Student: What surface does this minibinder cover on its target, a putative bacterial adenylylsulfate kinase?

Target: MKCNPHAQVIWITGLSGAGKSTLAGDLVDRLRSRGESVVMLDGDELREVFGATAASSQNHGREGRLALAMQYAHLCRMIAAQGHTVVIATISLFREVHAWNRAHLPGYFEVYLKVPLEELGRRDPKGIYRRFHAGELHNVAGLDLPVDEPQAADWLVEFDPLRSRHDLADDLLNKINTRNPA

Starting binder: DDDDDDDDDDARFFERLAREVERRRGRGRASISDVIKRIAAVIAARNRELRNDESFLRLMRDLAKILRAQAQ

A model of the two together, with the target as the first chain:
């Protein structure tokens, strides 16, 4: 049964505070409950390891972040090659990375959580936007660090203040299912 | 065959990463083994619900083998 047209690497991207990790976790729970072998990755957690060990660890600008994003992409491919579904939550808003992923990741399914900066600043769940405005933090994607908005996401999620996260995860699961035609 | 090529390319990528770690931390401190262990630890911590899952444990073991074999 080795047919590989189905979503296998689900890449959930968006700016800090967009809800990526929550959506990833909710999706992973659903996939695991139906018996799928799913590995979840989180870009912030990976950055702690790769940032301390990679050439990009002291460079938080575009070049350094691009190098980190490529490390995540290669890790995803490695895990997928072992037969696991991969769900990753990461900023990694670089056209080079999106293009590479689409060309090289098996079953690449790109989700872009598009949340306006005003709403992200209001949420600010990690204090990143507050620290940036206080001058305590630099190279913040979408603020002083330009980003490449995904141009070919399989699902573009526009911000809707009336939409529940529960509905969002169910919708994502359904989209993944319809991406895998019988 | 294509799978083998992809695995080799990924391993080369992580080999370059491990070499850079070694350079930054001094030679005796940043081994390939240390990088692999830290990556594995992050993945395991995020996927703690799979700590007794045989398939996941095999993945973690195989990931380390793949990375280590290509780093030689």
């Amino acid at each position: 049964m080795k047919c590989n047209p189905h979503a296998q690497v689900i890449w959930i991207t968006g700016l800090s505070g967009a809800g990526k990790s929550t959506l990833a976790g909710d999706l992973v729970d659903r996939l695991r409950s139906r018996g799928e072998s799913v590995v979840m990755l989180d870009g912030d957690e990976l950055r702690e390891v790769f940032g301390a060990t990679a050439a990009s660890s002291q460079n938080h600008g575009r070049e350094g972040r691009l190098a980190l994003a490529m490390q995540y992409a290669h890790l995803c491919r490695m895990i997928a090659a072992q037969g696991h579904t991969v769900v990753i939550a990461t900023i990694s808003l670089f056209r080079e990375v999106h293009a590479w992923n689409r060309a090289h990741l098996p079953g690449y399914f790109e989700v872009y959580l598009k949340v306006p900066l005003e709403e992200l600043g209001r949420r600010d769940p990690k204090g990143i936007y507050r620290r940036f405005h206080a001058g305590e933090l630099h190279n913040v994607a979408g603020l002083d660090l330009p980003v490449d908005e995904p141009q070919a996401a399989d699902w573009l999620v526009e911000f809707d203040p009336l939409r529940s996260r529960h509905d969002l995860a169910d919708d994502l699961l359904n989209k993944i299912n319809t991406r895998n035609p019988a | 065959d294509d799978d083998d090529d992809d695995d080799d390319d990924d391993a080369r990528f992580f080999e370059r990463l491990a070499r850079e770690v070694e350079r930054r931390r001094g030679r005796g401190r940043a081994s390939i083994s240390d990088v692999i262990k830290r990556i594995a630890a992050v993945i395991a911590a995020r996927n703690r619900e799979l700590r007794n899952d045989e398939s996941f444990l095999r993945l973690m073991r195989d990931l380390a083998k793949i990375l280590r074999a290509q780093a030689q």

Tutor: It covers a hydrophobic patch around the target's Phe50, Leu75 and Met78, plus a strand carrying Val39 and Met40. The target's Arg32, Glu45 and Arg77 add charge. All structures and outcomes here are computed, not measured. Substitutions are always in the binder, and each mutant is compared with the baseline, the best design so far.

Student: Binder Arg24 rests on target Ala54 and Ala55, and Ile39 on Phe50. What does Arg24Asn/Ile39Leu do to predicted affinity?

Tutor: Raises it, so this becomes the baseline. Asn24 makes no lasting contact, while Leu39 reaches both Val49 and Phe50 of the target. Leucine may fit this greasy surface better, though either substitution could be responsible.

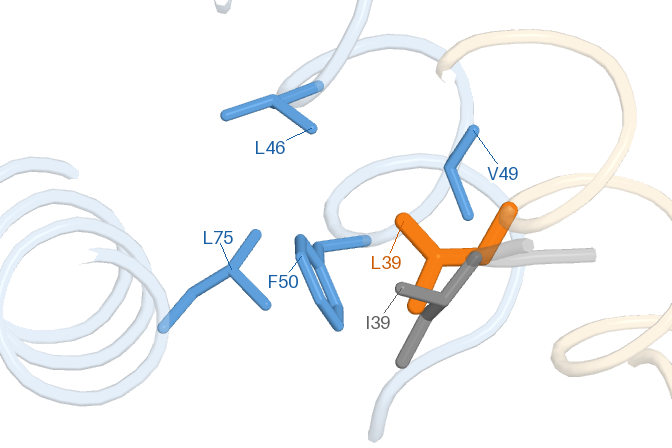
Ile39Leu near Val49 and Phe50, with the old side chain gray, the new one orange and target residues blue. These views use one predicted model apiece and draw its polar contacts as dashes; the discussion ignores those that don't recur across predictions.

Student: Binder Ser55 grazes target His84, and Arg58 has no stable partner. What's the verdict on Ser55Arg/Arg58Pro?

Tutor: Unfavourable, with much weaker predicted binding. Arg55 hydrogen-bonds to the target's Gly83 and His84, and Pro58 brushes Gln82. Proline lacks a backbone NH and may disrupt the binder's fourth helix.

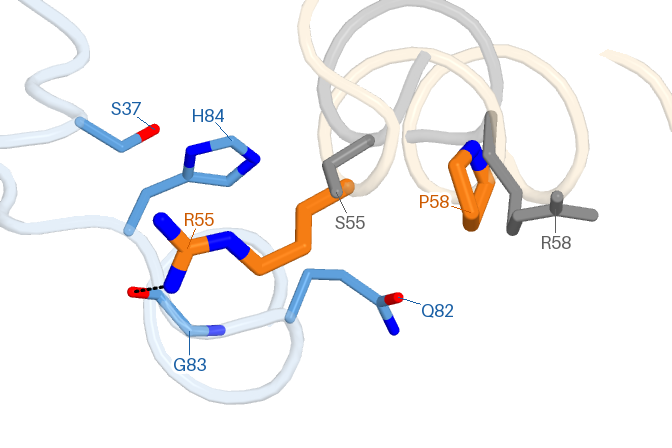
Ser55Arg/Arg58Pro beside target Gln82, Gly83 and His84.

Student: Binder Glu20 lies against target Ala55, and Leu63 against Leu75 and Met78. Is Glu20Asp/Leu63Gly a stronger binder?

Tutor: No, it's modelled as weaker. Asp20 only skims target Gln71, Gly63 loses its contacts, and the binder shifts. Uncovering the hydrophobic patch is a plausible cost.

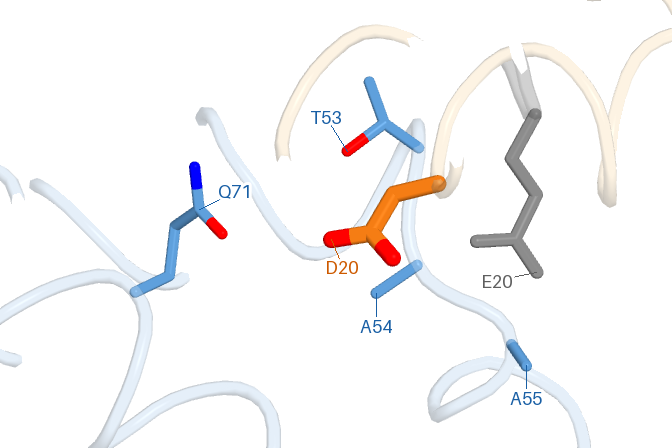
Glu20Asp with target Ala54, Ala55 and Gln71.

Student: Binder Phe14 sits on target His74, Leu75 and Met78, while Leu50 lightly meets Arg32, Val38 and Val39. Tell me what Phe14Ile/Leu50Met does.

Tutor: It lowers predicted affinity. Met50 lies against target Arg32, but Ile14 loses its hold. The binder moves, and its Asp10 parts from target Arg77. Isoleucine probably cannot replace the ring's reach.

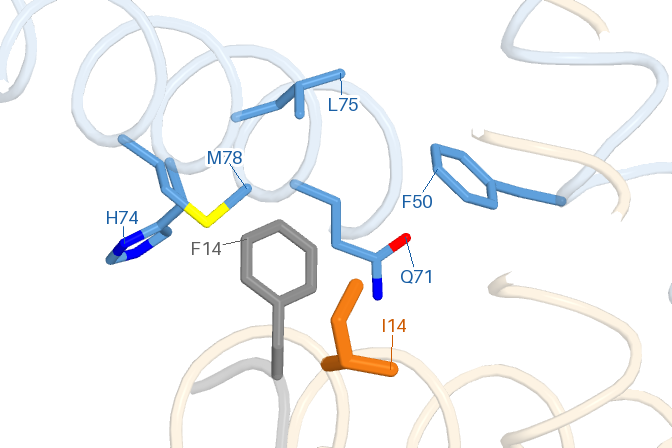
Phe14Ile facing target His74, Leu75 and Met78.

Student: Binder Ala30, in a loop, just reaches target Thr53. What's the verdict on Ala30Pro?

Tutor: Favourable: computed binding improves, and we keep it. Pro30 nestles against target Ala52 and Thr53. Its ring adds nonpolar contact and may steady the loop.

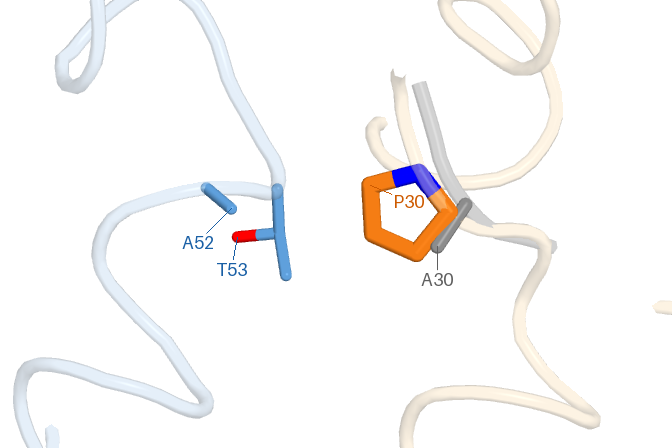
Ala30Pro beside target Ala52 and Thr53.

Student: Binder Ala45 has no steady partner, and Ser55 now hydrogen-bonds to target His84. Does Ala45Arg/Ser55Arg beat the baseline?

Tutor: Yes, it's predicted to be stronger, and both carry forward. Arg55 hydrogen-bonds to target Ser37, while Arg45 makes no firm contact. The new bond may help, as might positive charge near the target's acidic residues.

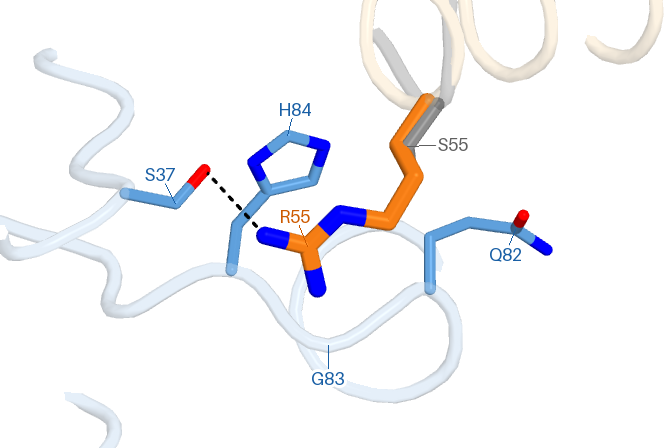
Ser55Arg with target Ser37, Gln82 and His84.

Student: Binder Arg58 grazes target Gln82. What does Arg58Pro alone do to affinity?

Tutor: Lowers it sharply in the model. Pro58 has no lasting contact, but so little is lost that helix distortion is the likelier cause.

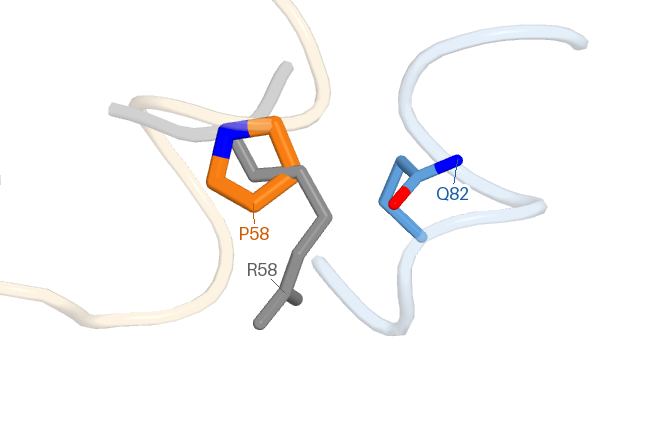
Arg58Pro near target Gln82.

Student: Binder Asp5 has no regular partner, and Arg58 still grazes target Gln82. What about Asp5Ala/Arg58Pro?

Tutor: Unfavourable, with far weaker expected binding. Neither new residue engages the target. Binder Asp8 gains a hydrogen bond to target Trp100, which apparently cannot offset the proline.

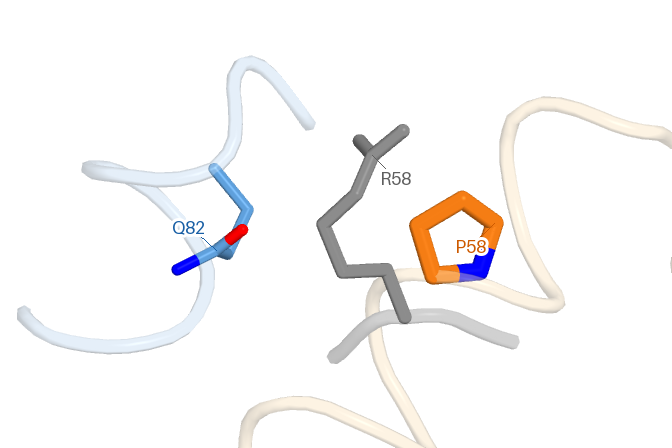
Arg58Pro and target Gln82.

Student: Binder Val35 skims target Val49 and Thr53, and Asp62 skims Gln82. Is Val35Thr/Asp62Thr stronger?

Tutor: No, it's predicted to be much weaker. Thr35 still brushes Val49 and Thr62 brushes Gln82, while binder Pro30 slips off target Thr53. These small changes don't explain so large a drop.

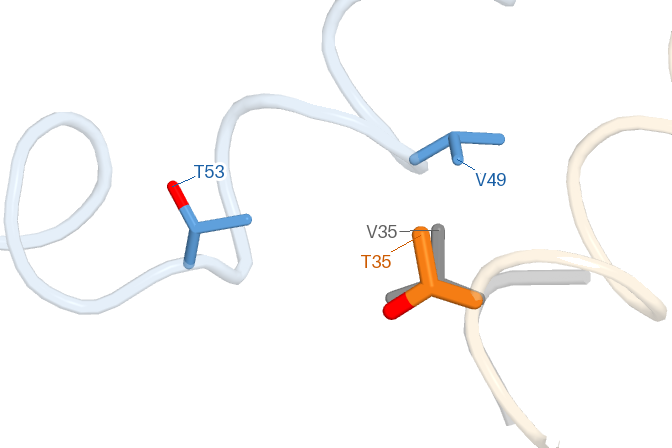
Val35Thr near target Val49 and Thr53.

Student: Binder Phe13 covers target Gln71 and His74, and Val42 presses on Glu45 and Val49. Tell me what Phe13Glu/Val42Ala does.

Tutor: It greatly lowers predicted affinity. Glu13 disengages and Ala42 hardly reaches its partners. Binder Phe14 also loses His74, and Leu17 loses Gln71, suggesting that the first helix loosens without the ring.

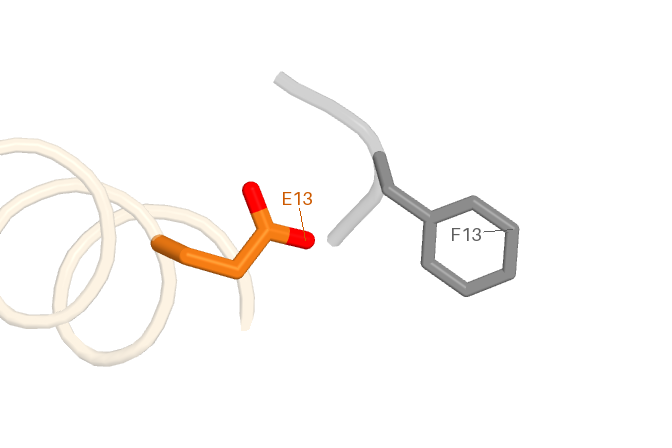
Phe13Glu, with the old binder laid onto the new pose and no target residue close enough to draw.

Student: With binder Val42 on target Glu45 and Val49, and Arg58 grazing Gln82, what's the verdict on Val42Ala/Arg58Pro?

Tutor: Unfavourable: modelled binding is far weaker. Ala42 keeps only faint contact and Pro58 nothing steady. That proline is costly alone, so alanine's share is unclear.

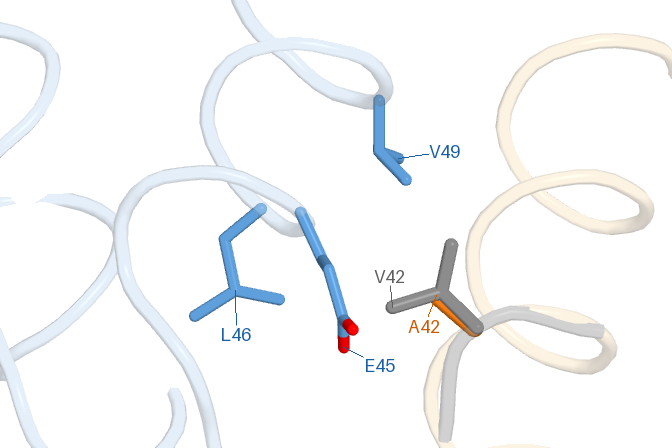
Val42Ala opposite target Glu45, Leu46 and Val49.

Student: Binder Leu17 meets target Phe50 and Gln71, and Leu50 meets Val39. Does Leu17Ile/Leu50Gly bind more strongly?

Tutor: No, it's predicted to be far weaker, with no reliable placement on the target. New contacts can't be assigned, but glycine removes a hydrophobic side chain, and isoleucine's branching may fit poorly.

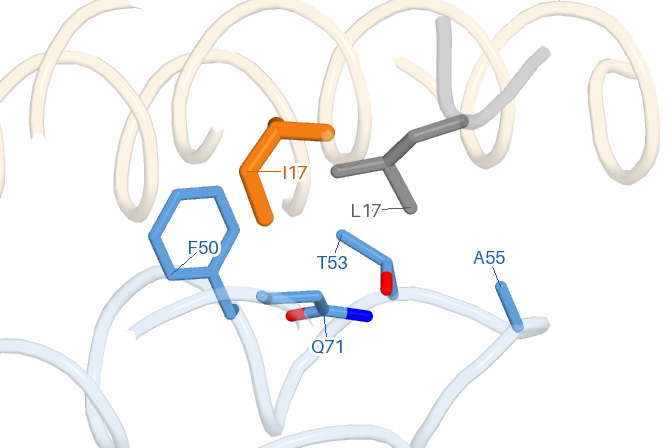
Leu17Ile laid onto the earlier design's pose, near target Phe50 and Gln71.

Student: Binder Phe13 again lies on target Gln71 and His74, and Val42 on Glu45 and Val49. What does Phe13Tyr/Val42Leu do to affinity?

Tutor: Lowers it, by prediction. Tyr13 keeps both partners, while Leu42 keeps Glu45 and trades Val49 for Leu46. Either the added hydroxyl or the larger leucine may fit less well.

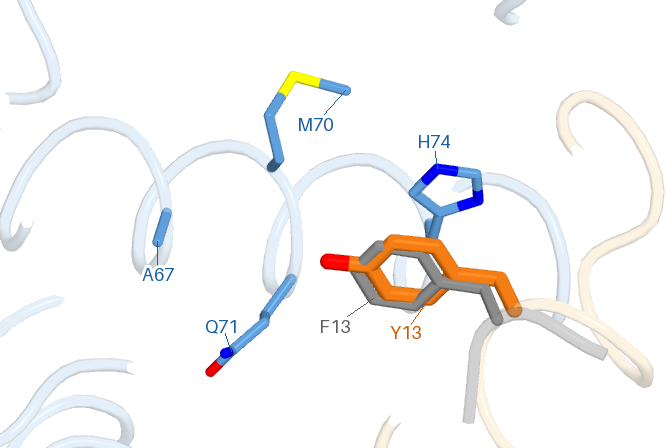
Phe13Tyr beside target Met70, Gln71 and His74.

Student: Binder Val35 skims target Val49 and Thr53. What's the verdict on Val35Thr alone?

Tutor: Unfavourable, with weaker computed binding, though less so than with Asp62Thr. Thr35 keeps both light contacts, but binder Pro30 again leaves target Thr53. A nonpolar side chain here may support that loop.

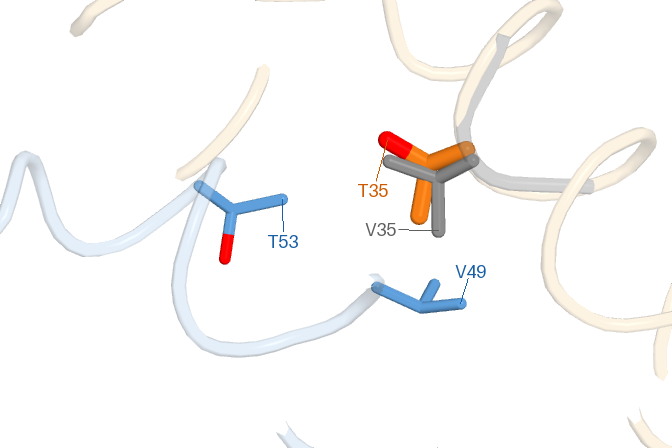
Val35Thr with target Val49 and Thr53.

Student: Binder Glu49 lies against target Arg32 and forms a salt bridge with it. Is Glu49Pro stronger?

Tutor: No, it's expected to be much weaker, and the complex has no dependable arrangement. Proline removes the charge and may distort the third helix.

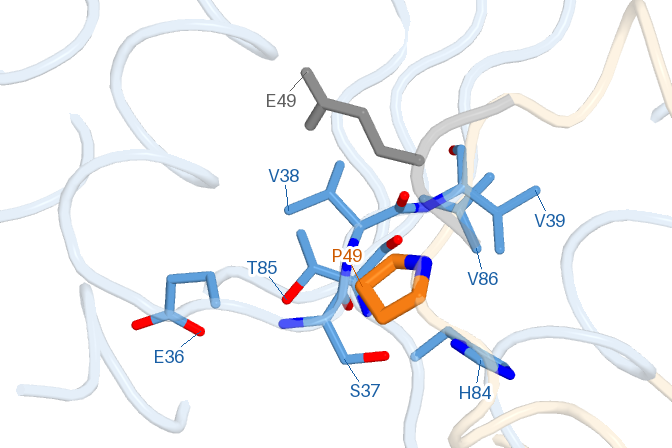
Glu49Pro laid onto the earlier design's pose, near target Ser37, Val38 and Val39.

Student: Neither Ala18 nor Ala44 of the binder steadily touches the target. Tell me what Ala18Gly/Ala44Leu does.

Tutor: It raises predicted affinity, giving a new baseline. Neither new residue engages the target, but binder Arg45 gains a salt bridge to target Glu48, and Arg55 hydrogen-bonds to the backbone of Gln82. The effect is presumably indirect, perhaps through helix packing.

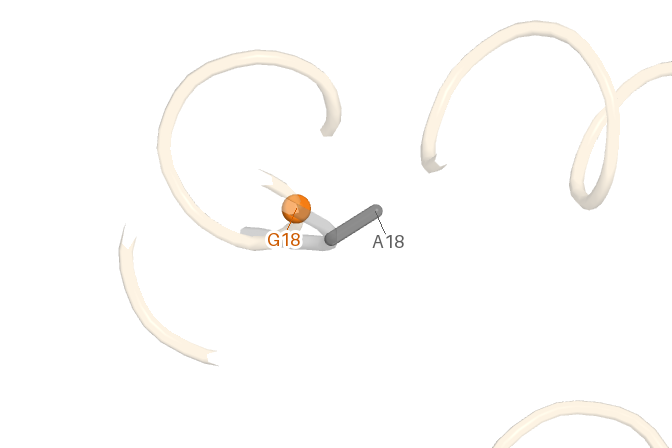
Ala18Gly, with no target residue close enough to draw.

Student: In this baseline, binder Arg25 and Arg58 both lack lasting target contacts. What's the verdict on Arg25Ala/Arg58Pro?

Tutor: Unfavourable, with weaker predicted binding. Neither replacement engages the target, although binder Arg55 gains contact with His84. Helix strain again seems likely.

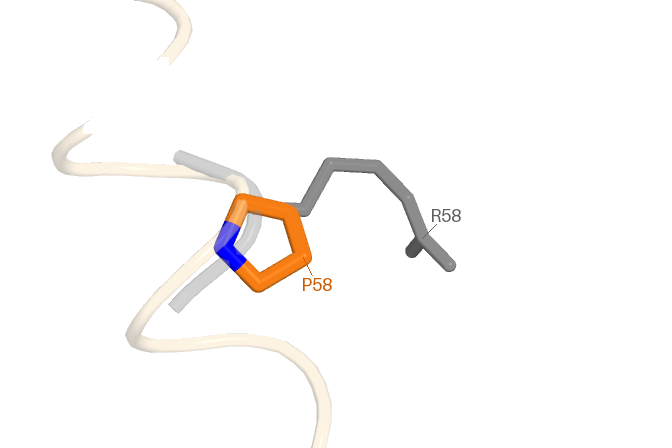
Arg58Pro, with no target residue near enough to show.

Student: Which design is best overall?

Tutor: The one carrying Ala18Gly/Arg24Asn/Ala30Pro/Ile39Leu/Ala44Leu/Ala45Arg/Ser55Arg. It's predicted to bind far better than the start, with a confidently modelled interface.

Final binder: DDDDDDDDDDARFFERLGREVERNRGRGRPSISDVIKRLAAVILRRNRELRNDERFLRLMRDLAKILRAQAQ

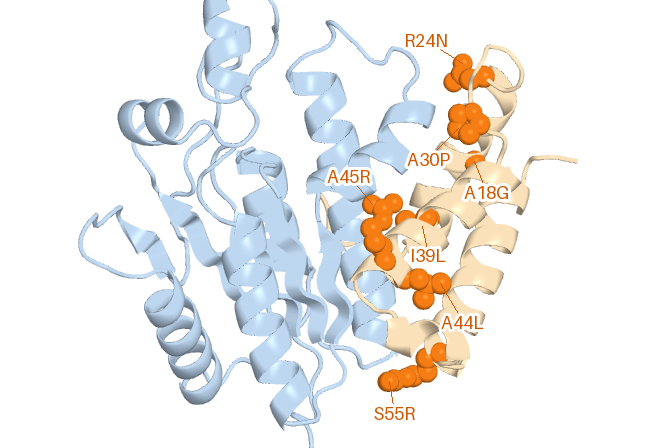
The final complex, with the target pale blue, the binder pale orange and side chains that differ from the start as orange spheres.

Student: So what does this target want from a binder?

Tutor: The predictions favor broad hydrophobic cover. Binder Phe13 and Phe14 lay rings along the target helix from Met70 to Met78. Binder Leu17 and Leu39 cover Phe50, Val42 meets Val49, Leu50 meets Val39, and Leu59 and Leu63 cover Met78. Nonpolar Val35 and a loop proline at binder position 30 are also preferred.

Around that core, the models favor matching charges: binder Asp10 with target Arg77, Glu49 with Arg32, and Arg45 and Arg46 with the acidic Asp42, Glu45 and Glu48. Binder Asn47 and Arg55 supply hydrogen bonds, including to the target's backbone.

Avoid proline at the binder's helical positions 49 and 58. Shrinking its hydrophobic contact residues or making them polar also looks costly, though most of that evidence comes from paired substitutions.